Client: The target is 2-amino-4-hydroxy-6-hydroxymethyldihydropteridine pyrophosphokinase from Gammaproteobacteria.

Target sequence: MSTAITAYVGLGSNLDQPRRQIERAVVRLDLLPGCRVRAVSSLYRNPALQAPGVPPQPDFINAVAAVETRQGPLALLDALLGIEAEHQRRRDGVRWGPRTLDLDLLLYGQMQVEEPRLQVPHPELSQRPFVVHPLLEIAPGVRLPGAGALADAAAAVAADTLERIGAVAGFEHVSVQELA

Starting minibinder: MDYSGLSEDELNKEFFTLLKEFRREFDNEEGKRIYREAFEAYEEAESPEEMAKVLERLERIYEEAKAEQQ

Consultant: Every structure and every change in binding here is a computed prediction, not a measurement.

Client: The first round puts E44D into the binder. What happens?

Consultant: It scores about level with the starting design, which remains the parent. On the binder's second helix, E44 forms a salt bridge with target R90, and the shorter aspartate still reaches that partner.

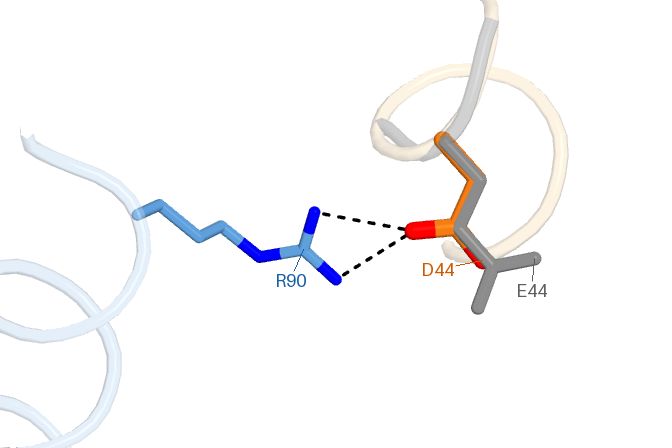
E44D beside target R90, with the old side chain gray, the new one orange and target residues blue. Dashes in these pictures mark polar contacts in a single prediction; only those that persist from model to model count as bonds in the text.

Client: What about L19A together with R23I?

Consultant: That pair is inferior by the score. On the first helix, L19 rests against target V27, a contact alanine loses. Binder R23 forms a salt bridge with target D30 and hydrogen bonds involving the backbone at target R36 and V37, while isoleucine only leans on R36. Either loss could be responsible.

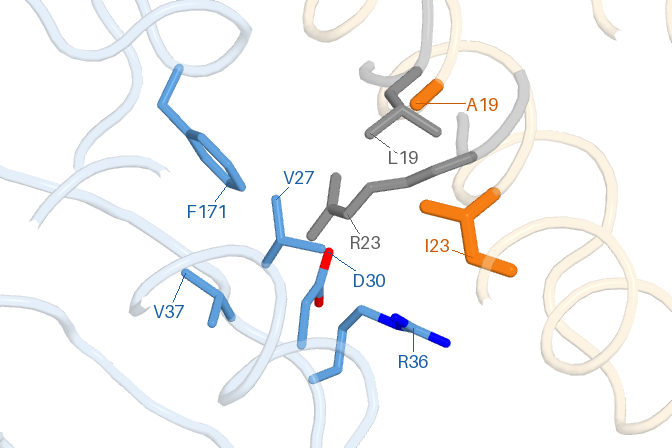
L19A and R23I with target V27, D30, R36 and V37.

Client: And R23Y with F39W?

Consultant: The variant is far inferior by the score. In the parent, binder R23 pairs with target D30, and F39 on the second helix lies across target R24, V27 and R28. The variant cannot be placed reliably on the target, so there are no new contacts to interpret or to tell the substitutions apart.

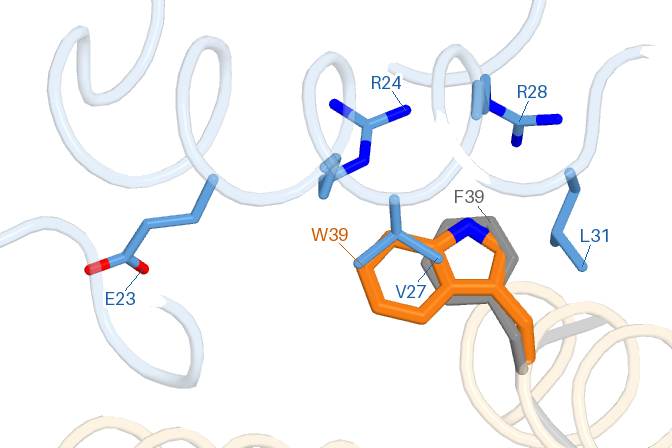
F39W, overlaid on the parent's pose, with target R24, V27, R28 and L31.

Client: How does E8D fare?

Consultant: It is superior by the score and becomes the parent. Neither acid at this first-helix position makes a lasting contact with the target in this comparison, and binder R23 stops resting against target R36. The contacts don't explain the gain.

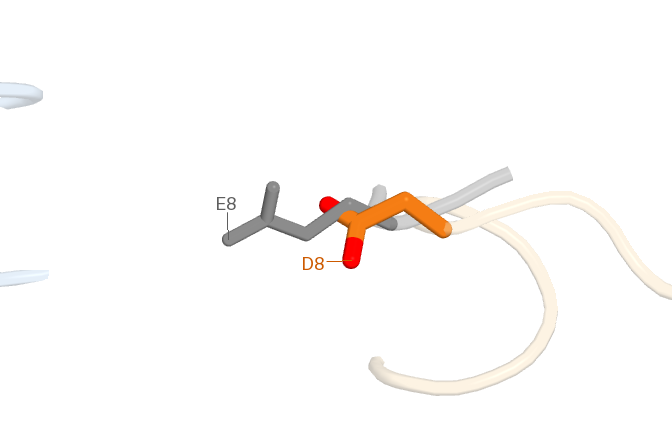
E8D, with no target residue near enough to draw.

Client: The next round combines D27S and E43P.

Consultant: By the score, it is inferior to the parent. The binder's loop residue D27 gives up its salt bridge to target R36, and E43 gives up those to target R24 and R28. Their replacements only graze the target. Binder F39 also loses its hold on target R24, V27 and R28. Proline may disturb the second helix, but its effect cannot be separated from the loss of the charges.

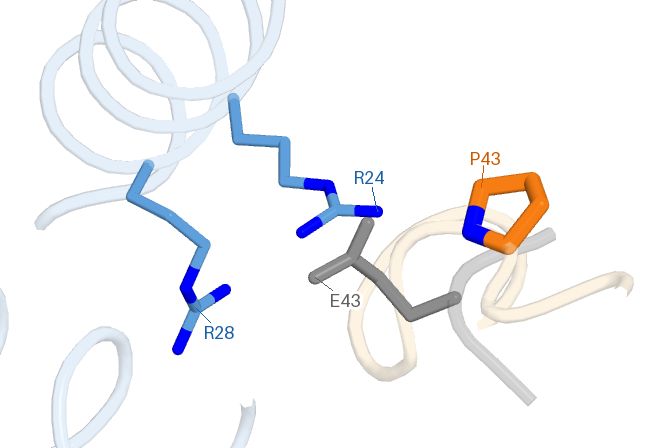
E43P with target R24 and R28.

Client: What comes of A38M plus M51E?

Consultant: This design is superior by the score, so both substitutions carry forward. Neither position 38 on the second helix nor 51 on the third steadily engages the target, before or after. The binder shifts, however: its N12 gains hydrogen bonds to target E23 and R24, and its F16 trades target A169 for R24. Binder L19 leaves target V27, and binder K20 leaves target E172. The new seating may account for the gain, with neither substitution earning sole credit.

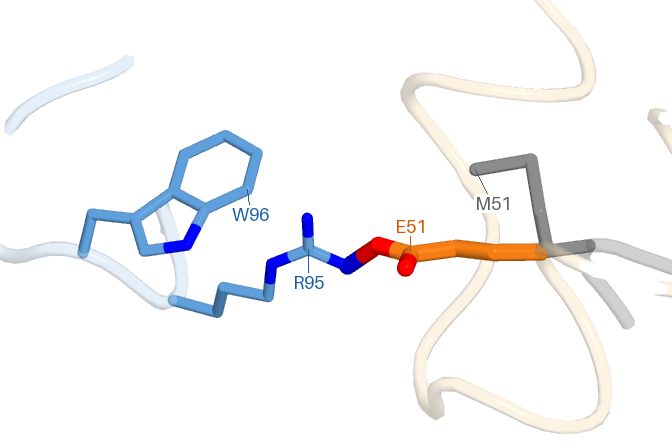
M51E with target R95 and W96.

Client: Suppose R23Y is paired with E43Y.

Consultant: The result is far inferior by the score. Binder R23's salt bridge with target D30 gives way to a glancing touch. Y43 hydrogen-bonds to target R24 and lies against it and R90, but lacks glutamate's salt bridge. Binder N12 and F16 also lose contact with target R24. Removing complementary charges from both helices is a plausible cause.

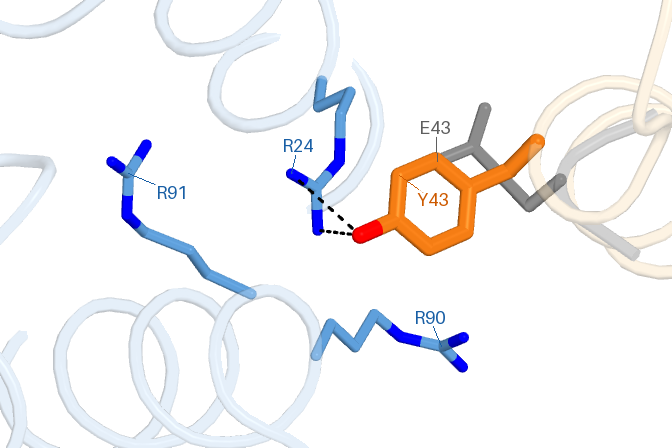
E43Y with target R24, R90 and R91.

Client: What does F16R do alone?

Consultant: It makes the design far inferior by the score. F16, on the first helix, lies against target R24 and V27. Arginine touches target A169 instead and brings its positive charge near target R24. The likely cost is lost hydrophobic packing compounded by repulsion.

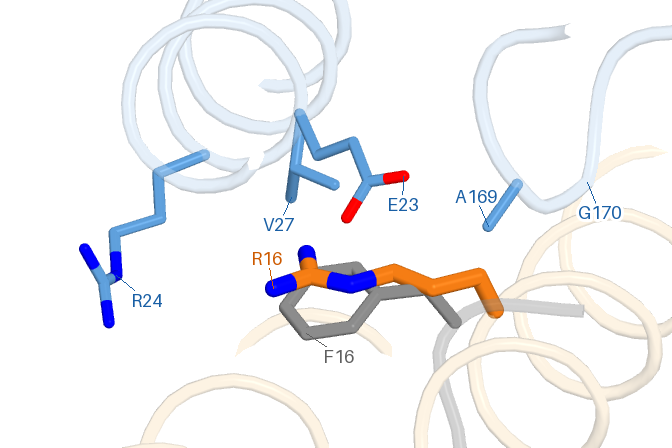
F16R with target E23, R24, V27 and A169.

Client: And K20Q?

Consultant: Superior by the score, it becomes the new parent. K20 on the first helix forms a salt bridge with target D30 and sits against the target's loop residues G170 and F171. Glutamine keeps the loop contacts without the bridge. Elsewhere, binder F16 moves from target R24 to E23, while binder D9 and N12 lose links to target R20 and R24, respectively. Shedding a positive charge may suit this arginine-rich surface, though the contacts give no clear answer.

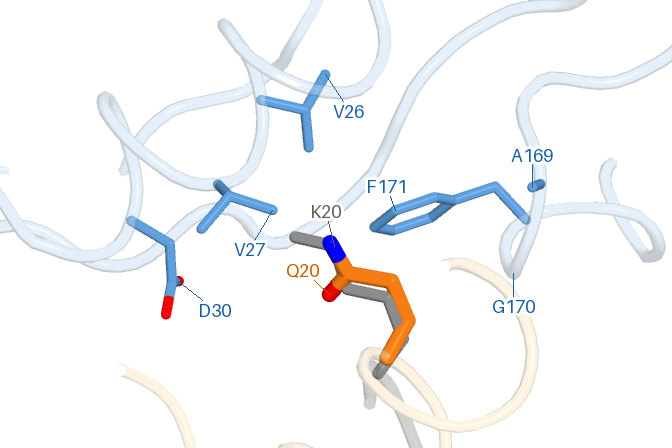
K20Q with target D30, G170 and F171.

Client: How does F39Y compare?

Consultant: It roughly ties with the parent, so F39 stays. Either ring covers target R24, V27 and R28. Some contacts rearrange elsewhere, but the added hydroxyl appears to be tolerated without offering an advantage.

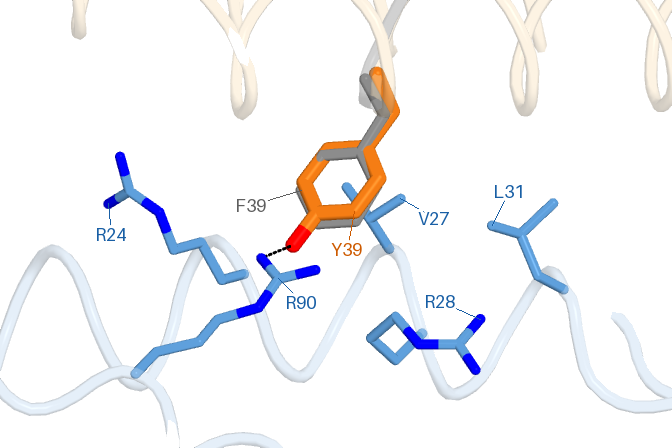
F39Y with target R24, V27 and R28.

Client: What about E51S?

Consultant: The score is essentially unchanged, and E51 is kept. In the current parent, binder E51 forms a salt bridge with target R20, whereas serine has no lasting partner. That suggests this particular bridge contributes little to predicted binding.

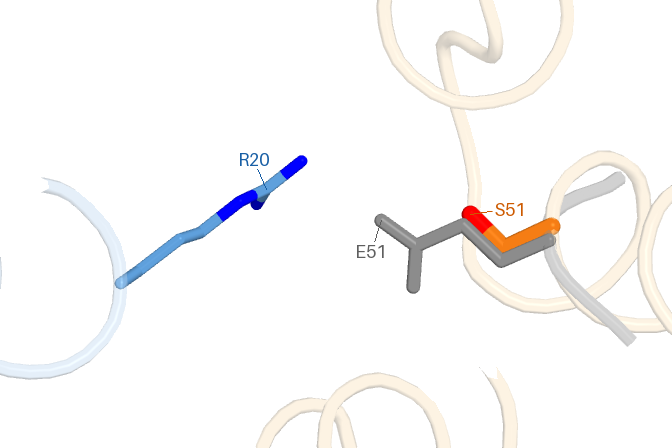
E51S with target R20.

Client: The next substitution is R24N, at the binder's own R24.

Consultant: That one is inferior by the score. The arginine reaches from the first helix to hydrogen-bond with the backbone of target G170. Asparagine merely brushes target G170 and R36, probably because it is too short to make the bond. Removing positive charge is therefore not a dependable rule here.

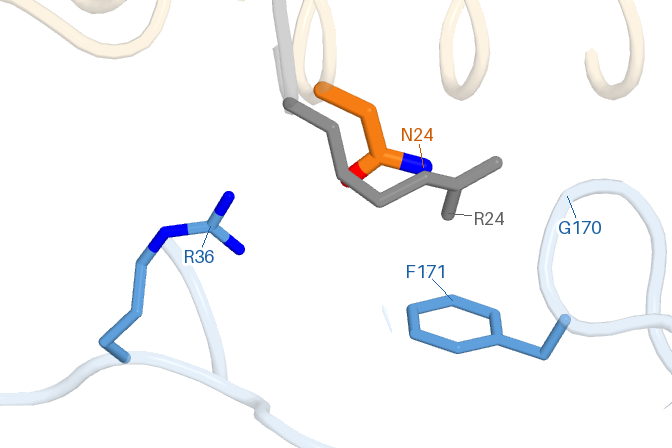
Binder R24N with target R36, G170 and F171.

Client: What happens with F16D?

Consultant: It comes out inferior by the score. The ring's packing against target E23 and V27 disappears. Aspartate gains a salt bridge to target R20 but sits near the negative E23. With either charge faring poorly at position 16, the nonpolar contact seems to matter more than a new ion pair.

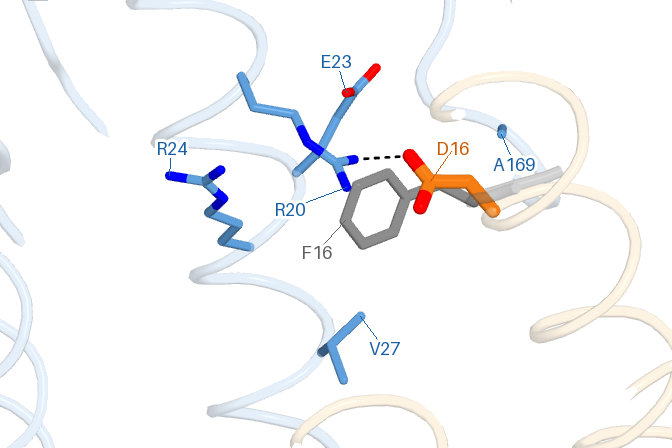
F16D with target R20, E23 and V27.

Client: And F16Y at the same position?

Consultant: It scores on a par with the parent, which keeps F16. Tyrosine lies against target E23 and V27 just as phenylalanine does, supporting the idea that an uncharged ring suits this spot.

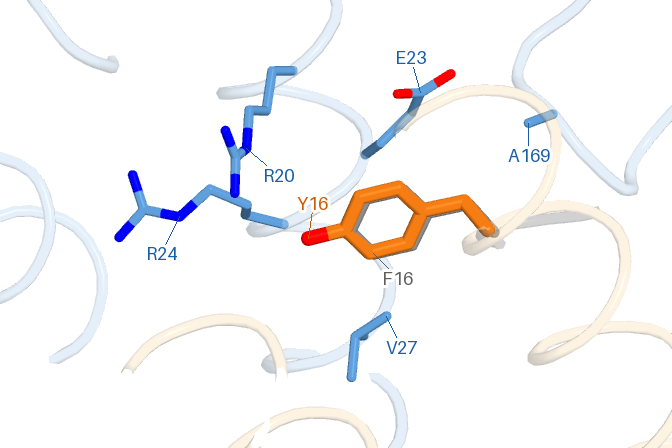
F16Y with target R20, E23 and V27.

Client: How do R36Y and F39M in the binder do together?

Consultant: They are inferior by the score. On the second helix, Y36 keeps the arginine's contact with target L31. M39 still meets target R24 and V27 but misses R28. New salt bridges, from binder E40 to target R28 and binder E43 to target R90, apparently fail to compensate. Losing the broad ring at 39 may be the cause, but R36Y could also contribute.

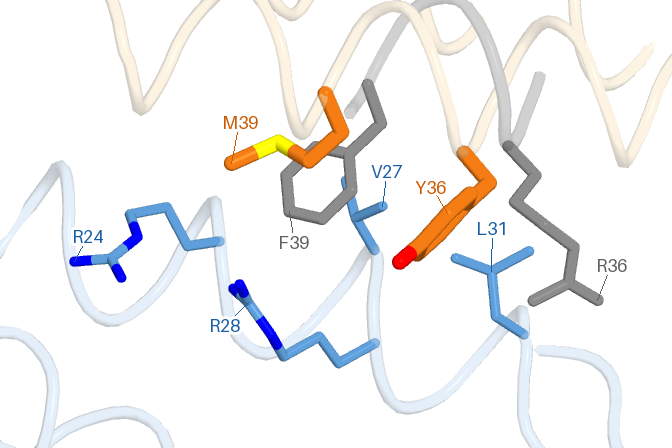
Binder R36Y and F39M with target R24, V27, R28 and L31.

Client: Which design is best overall?

Consultant: The one carrying E8D, K20Q, A38M and M51E. It is far superior to the start by the score, and its interface is confidently predicted. In this model, binder D8 and E51 both form salt bridges with target R20, although neither did when introduced.

Final sequence: MDYSGLSDDELNKEFFTLLQEFRREFDNEEGKRIYREMFEAYEEAESPEEEAKVLERLERIYEEAKAEQQ

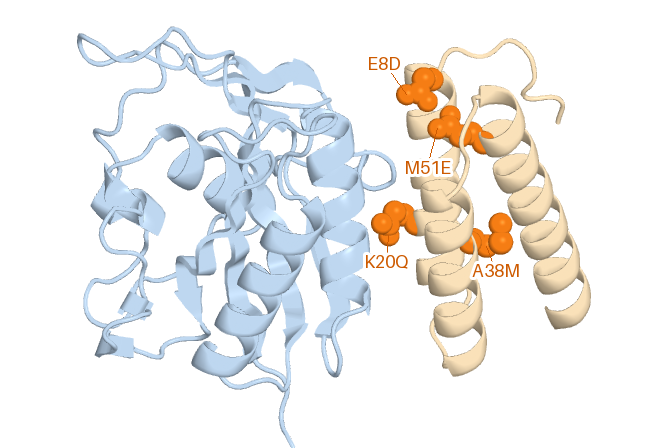
The final complex, with the target pale blue, the binder pale orange and the side chains from E8D, K20Q, A38M and M51E as orange spheres.

Client: So what does this target want from a binder?

Consultant: The predictions favor aromatic cover for the target helix bearing V27 and L31. Binder F16, Y35 and F39 gather around target V27, while binder K32, Y35 and R36 meet target L31. Phenylalanine or tyrosine serves at 16 and 39. Positions 32 and 35 are never varied, so their roles rest on contacts alone.

Around that patch, the predictions favor complementary polar groups: binder R23 facing target D30, an acid at binder 27 facing target R36 and R38, and an acid at binder 43 facing target R24 and R28. The evidence for these comes from paired substitutions. At the target's G170 loop, single substitutions favor glutamine over lysine at binder 20 and a long hydrogen-bond donor, arginine, at binder 24. Binder D8 and the M38 and E51 pair are favored too, for less clear reasons.

The predictions argue against a charge at binder 16 or a short side chain at 24 and, less directly, against replacing R23, removing the acids at 27 and 43, putting proline in the second helix or giving up the ring at 39.